# Designing a minibinder against a colicin E3-like ribonuclease domain

The starting design is a helical minibinder of 66 residues, modelled against a colicin E3-like ribonuclease domain-containing protein from Pseudomonas.

Target sequence: MALLGRTPGGVLAGAKGVLPGNQTVAEFEKSLSRMPPGERVAQIKEAANNFSAAYGFTKDGKLSKLNGRDVYKGQDGNLYALDTQHGRFEVVSSKNGKHIGEVDFNLQKTKPSDKSGGHDLRLK

Starting binder: QAARMAAKVAKAERIFLALSPEEQQRMFEYYKSQREDHRENGIDDEDSKILEMKVEMMKKILEAQQ

The two are predicted to dock like this:
Amino acid sequence: MALLGRTPGGVLAGAKGVLPGNQTVAEFEKSLSRMPPGERVAQIKEAANNFSAAYGFTKDGKLSKLNGRDVYKGQDGNLYALDTQHGRFEVVSSKNGKHIGEVDFNLQKTKPSDKSGGHDLRLK
Amino acid sequence: QAARMAAKVAKAERIFLALSPEEQQRMFEYYKSQREDHRENGIDDEDSKILEMKVEMMKKILEAQQ
């Protein structure tokens, strides 16, 4: 085995069946930057659908239509708006629609709250 | 209603038990972090109370798997 310490199902791999193949989140995100926008959006939506099934998130159809993007309710009661450019979730309070932060498809926090309002969601 | 909250925790438990040990640890650490955010911001609504119960459920399961 000439591989530099690679193990099957390594610690940084995503949940089984979430990301295409056996990709890490970093590999998936890099692959997205090389895709045409339509393919990128489709791949991200498929991964998010698999993520929601694995981690018990539920897509909120009303909030999705209201905000023009896929919005999920997570197990913490927060809203998770899908970023179809980067393959991440913007985490938003379901109480006031204010942005809390960003997570990747491994639930690793990638950005703090954006207080500008640019990532807030409409609740009504 | 205590019954509604318990049902949500029971559903979360089934999802958690279906995850690999690595996924369980990530989920536990993430939801502990979300609980801390709620505590720091003074959030104590029903969703926050359910999250507290879910985090305690995860802790007990992980401790039992030593």

The binder lays its second helix along the target. From that helix, Tyr30 rests against the target's Tyr80, Val103, Leu107 and Lys109, while Ser33, Gln34 and Asp37 make polar contacts with Lys109. Toward one end, binder Ile15 and Leu19 lean on target Tyr55. Toward the other, the third helix meets the target loop carrying Gln75 and Asp76, and binder Asp45 pairs with target Lys95.

All structures here, and every rise or fall in binding, come from computation and have not been checked by experiment.

## 1. S33R

The S33R swap is predicted to impair binding. Binder Ser33, in helix 2, hydrogen-bonds to target Lys109, whereas the arginine mutant has no reliable placement on the target. A long, positive side chain is plausibly a poor neighbor for that lysine.

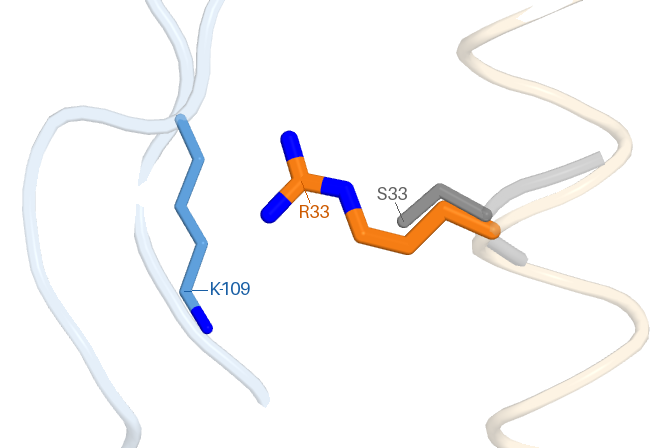
S33R beside target Lys109, with the old side chain in gray, the new one in orange and target residues in blue. Only one of the repeated predictions is pictured each time, with dashes for its possible hydrogen bonds; the description keeps to bonds found in a majority of the models.

## 2. Y31H

With Y31H, predicted binding is much weaker. The binder's Tyr31, also in helix 2, lies against target Gln75 and Asp76, and with histidine the complex becomes uncertain. The smaller, more polar ring may cover this loop less well.

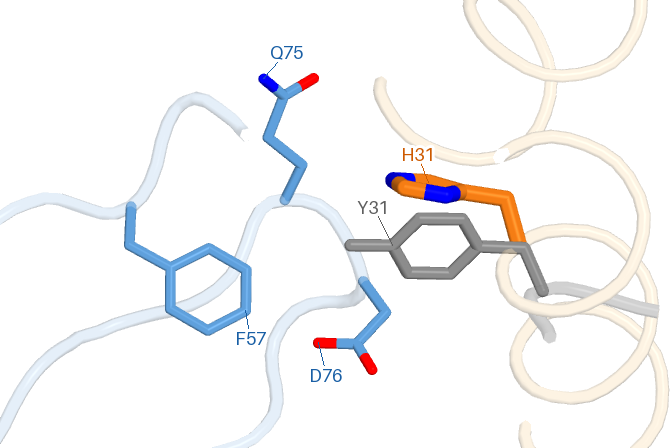
Y31H with target Phe57, Gln75 and Asp76.

## 3. R26K

For R26K, the predicted effect is negative. Arg26 reaches from the binder's second helix to hydrogen-bond with the backbone of target Ala13 and touch Asn106. Lysine keeps the charge but yields no dependable binding geometry, suggesting that arginine's reach and broad hydrogen-bonding tip matter.

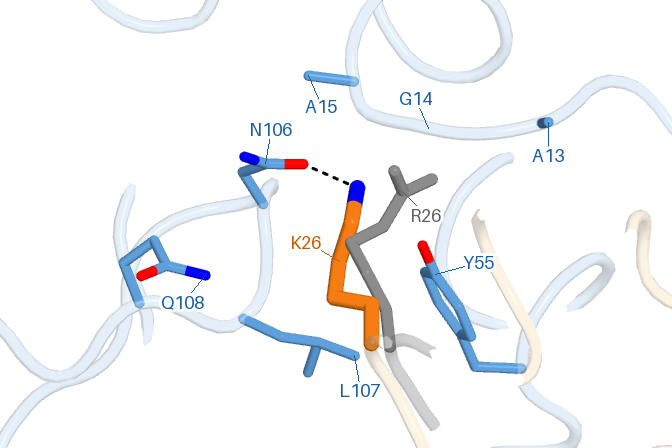
R26K with target residues including Ala13, Tyr55 and Asn106.

## 4. Y30W

Y30W weakens predicted binding. Like the binder's tyrosine, tryptophan hydrogen-bonds to target Tyr80 and contacts Val103, Leu107 and Lys109, but it trades packing against Tyr80 for Val91.

The binder gains contacts with target Tyr55, Gly56 and the Asp76 backbone, yet loses the Ser33 and Asp37 links to Lys109 and the Gln34 hydrogen bond to Asp76. The larger ring may nudge the helix out of position.

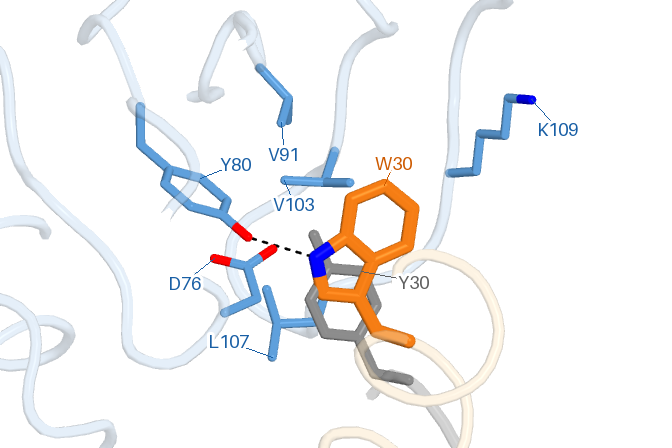
Y30W among target Tyr80, Val91, Val103, Leu107 and Lys109.

## 5. R26I

R26I has a strongly negative predicted effect, and the mutant cannot be placed with confidence. Short, branched isoleucine has no side-chain donor to replace binder Arg26's hydrogen bond to the target backbone. As with lysine, the inference is that this site favors arginine's long polar reach.

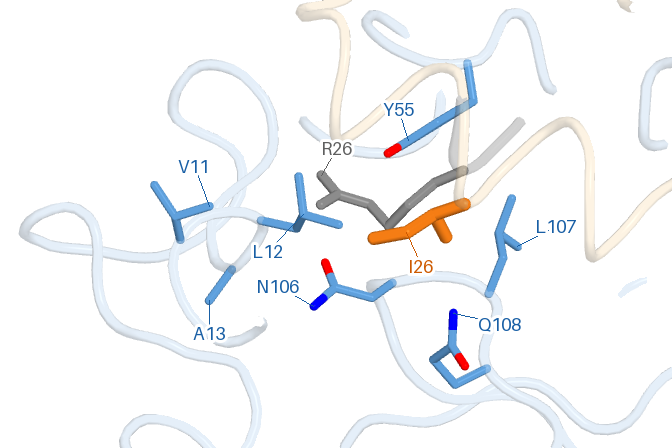
R26I with target residues including Ala13, Tyr55 and Asn106.

## 6. D37A

D37A is predicted to improve binding, and this mutant becomes the best design so far. Binder Asp37, late in helix 2, forms a salt bridge with target Lys109, while alanine makes no lasting contact. The contacts therefore do not explain the gain. An exposed salt bridge may be worth little, and alanine generally suits a helix better than aspartate.

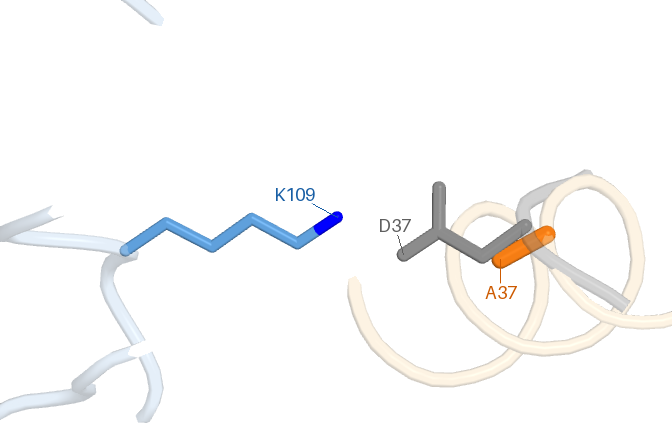
D37A beside target Lys109.

## 7. S33W

Added to the D37A design, S33W makes predicted binding much weaker. The binder's small serine, hydrogen-bonded to target Lys109, gives way to a bulky indole, and no clear arrangement of the complex emerges. Together with the arginine mutant, this suggests there is little room here.

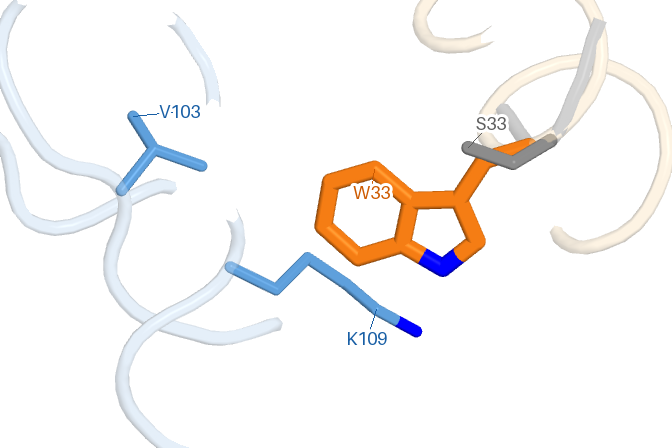
S33W with target Val103 and Lys109.

## 8. E23L

The predicted effect of E23L is positive, so it joins D37A in the best design so far. Binder Glu23, early in helix 2, touches target Ala15 and hydrogen-bonds to the Lys16 backbone. Leucine only grazes Lys16 and Tyr55.

Nearby, binder Leu19 gains contact with target Ala54, and binder Met27 with Tyr55, while a salt bridge from binder Asp47 to target Lys73 is lost. Removing the charge may let this nonpolar patch settle closer to the target's helix.

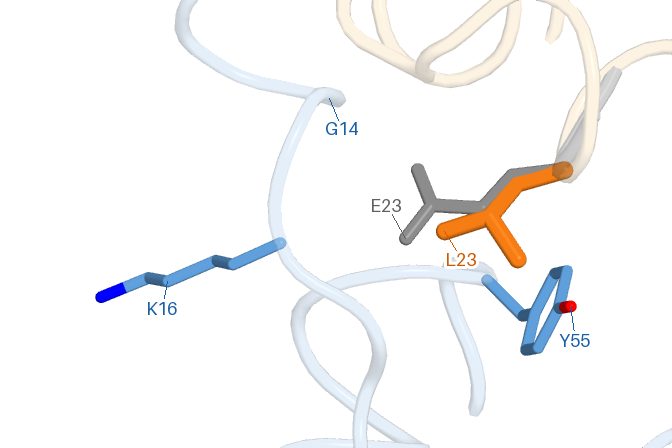
E23L with target Gly14, Lys16 and Tyr55, the old binder laid onto the new pose.

## 9. I15V

I15V leaves predicted binding essentially unchanged and is not carried forward. In the binder's first helix, isoleucine and valine both rest on target Tyr55 and Gly56. Either branched, nonpolar side chain seems adequate.

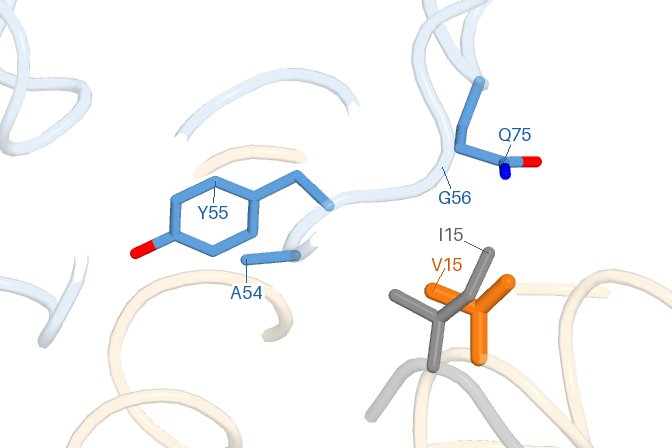
I15V with target Ala54, Tyr55, Gly56 and Gln75.

## 10. Y30F

Y30F is predicted to impair binding severely. The binder's ring still sits against target Tyr80, Val103 and Leu107, but the hydrogen bond to Tyr80 and the contact with Lys109 disappear. A new contact between binder Asp47 and target Lys95 does not compensate. Since only the hydroxyl is removed, it likely anchors the ring, and the tryptophan mutant suggests that shape matters too.

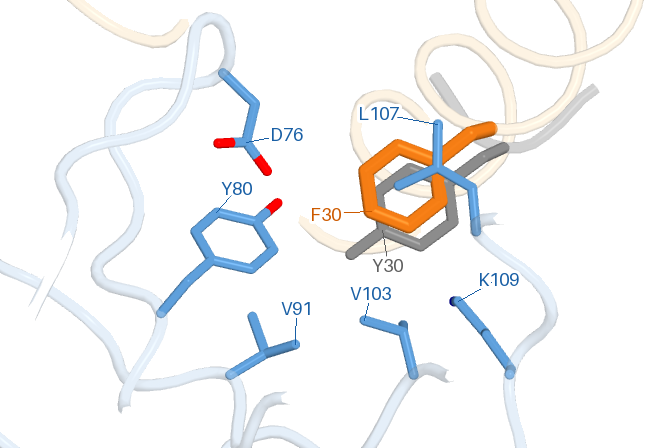
Y30F among target Tyr80, Val103, Leu107 and Lys109.

## 11. Y31F and Q34W

With Y31F and Q34W together, predicted binding is stronger, and both swaps enter the best design so far. Binder Phe31 stays against target Gln75 and Asp76, giving up the hydrogen bond that Tyr31 by now makes to the Gln75 backbone.

One helical turn along, binder Gln34 hydrogen-bonds to target Asp76 and Lys109. Tryptophan keeps the Asp76 bond and packing, and spreads over Val91, Ile100 and Lys109. Binder Ile15 also gains contact with target Gln75. Covering the nonpolar strand residues is an attractive explanation, but neither swap is tested alone, so the credit belongs to the pair.

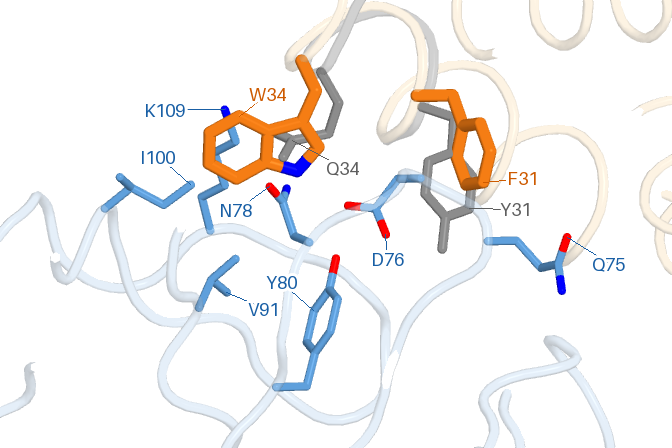
Y31F and Q34W with target Gln75, Asp76, Val91, Ile100 and Lys109.

## 12. L23W

Predicted binding falls sharply with L23W. In the best design so far, binder Leu23 nestles against target Gly17, but the tryptophan mutant finds no convincing fit. A close approach to the backbone of this loop may accommodate leucine and leave no space for an indole.

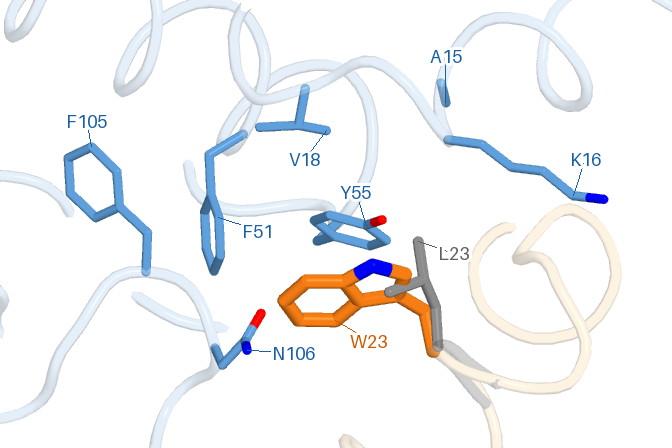
L23W with target residues including Lys16, Val18, Phe51 and Tyr55.

## 13. M27I

For M27I, the predicted effect is strongly negative. Met27, in the binder's second helix, lies against target Tyr55, and with isoleucine the docking is unresolved. Both are nonpolar, so shape is the likelier cause: methionine can bend along an aromatic ring, while isoleucine branches close to the backbone.

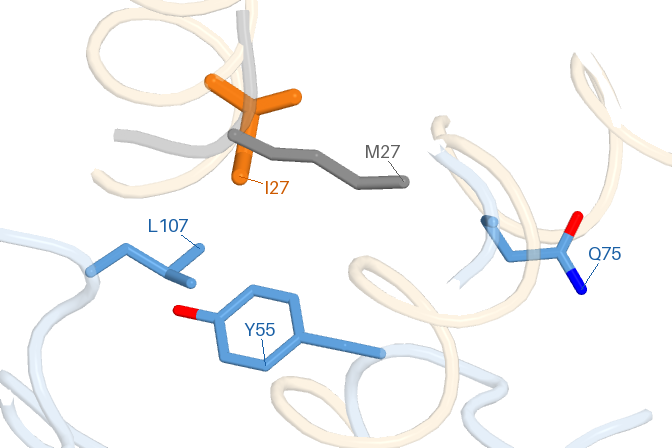
M27I with target Tyr55, Gln75 and Leu107, the mutant laid onto the earlier design's pose.

## 14. Y30F

Tried again, now with Phe31 and Trp34 present, Y30F makes predicted binding much weaker. This time the complex has no trustworthy geometry. The neighboring aromatics apparently cannot make up for losing binder Tyr30's hydroxyl and its hydrogen bond to target Tyr80.

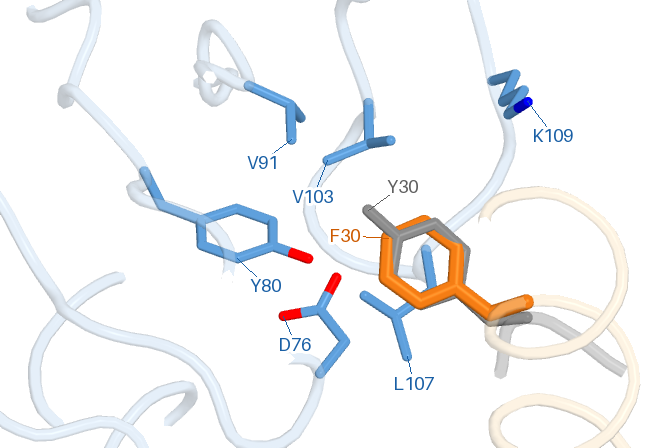
Y30F with target Tyr80, Val91, Val103, Leu107 and Lys109.

## 15. S20Y

S20Y is predicted to impair binding greatly. Ser20 sits in the loop between the binder's first two helices, touching target Gly14, and tyrosine leaves the binder's position in doubt. The ring may crowd the target loop, or serine may be needed to cap the start of helix 2.

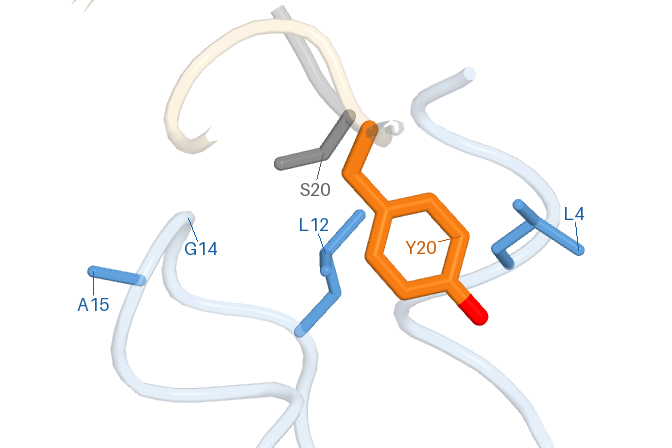
S20Y with target Leu4, Leu12, Gly14 and Ala15.

## 16. W34M

The W34M swap brings a large drop in predicted binding, with no well-defined complex. Binder Trp34 hydrogen-bonds to target Asp76 while covering Val91, Ile100 and Lys109. Methionine offers neither the broad face nor a side-chain hydrogen-bond donor, so nonpolar character alone appears insufficient.

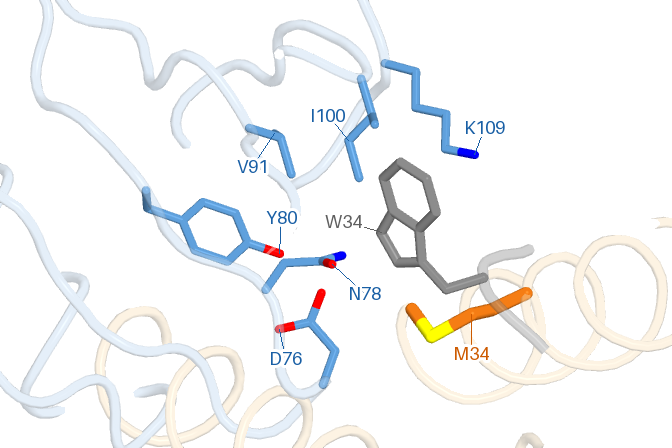
W34M with target Asp76, Val91, Ile100 and Lys109, the mutant laid onto the earlier design's pose.

## 17. R14A and W34S

Combining R14A with W34S has a negative predicted effect. Binder position 14, in helix 1, makes no persistent target contact as either arginine or alanine. Binder Ser34 still touches and hydrogen-bonds to target Asp76, but no longer reaches Val91, Ile100 or Lys109. That lost coverage may contribute, although this mutant cannot separate the two swaps.

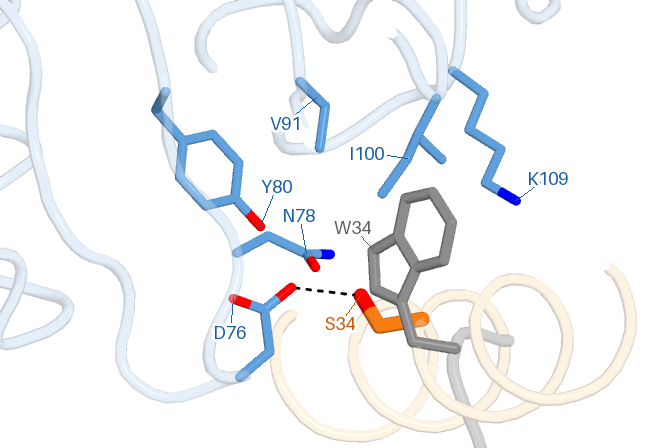
W34S with target Asp76, Val91, Ile100 and Lys109.

## 18. R14A

On its own, R14A makes predicted binding much weaker and leaves the binding mode unclear. Binder Arg14 has no regular partner on the target, so the contacts offer no explanation. Because this swap fares worse alone than with W34S, the previous loss cannot simply be assigned to the serine.

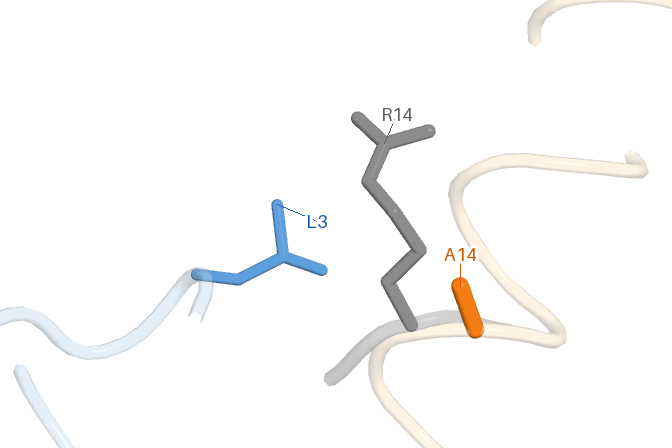
R14A with target Leu3, the mutant laid onto the earlier design's pose.

## What this target wants from a binder

The best design overall is mutant 11, carrying E23L, Y31F, Q34W and D37A. Its predicted binding is much stronger than that of the start, and its interface is modelled with confidence.

Final binder: QAARMAAKVAKAERIFLALSPELQQRMFEYFKSWREAHRENGIDDEDSKILEMKVEMMKKILEAQQ

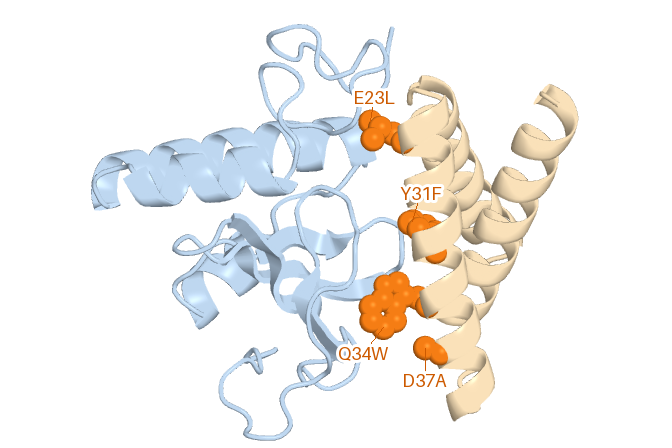
The final complex, with the target in pale blue, the binder in pale orange and the side chains that differ from the start as orange spheres.

The predictions favor a helix that presents aromatic side chains to the target's strands and Asp76 loop, combining packing with hydrogen bonds. Binder position 30 prefers tyrosine, bonded to target Tyr80, over phenylalanine or tryptophan. Phe31 and Trp34 are favored as a pair, with Trp34 bonding to target Asp76 and covering Val91 and Ile100. Histidine at 31 and methionine at 34 fare poorly.

Around target Tyr55 and the Gly14 to Gly17 loop, the predictions favor nonpolar side chains of moderate size: binder isoleucine or valine at 15, leucine at 23 and methionine at 27, supported by Leu19. Binder position 26 prefers arginine, which in the final model bonds to the backbone of target Asn106. On the far side, binder Asp45 and Asp47 pair with target Lys95, and binder Leu51 and Lys54 meet Asp76 and Gln75, though these positions are untested.

The salt bridge from binder position 37 appears dispensable, with alanine preferred. The predictions argue against large side chains in place of binder Ser20 or Ser33, tryptophan at 23, isoleucine at 27, and trimming Arg14 to alanine, even though it has no stable contact with the target.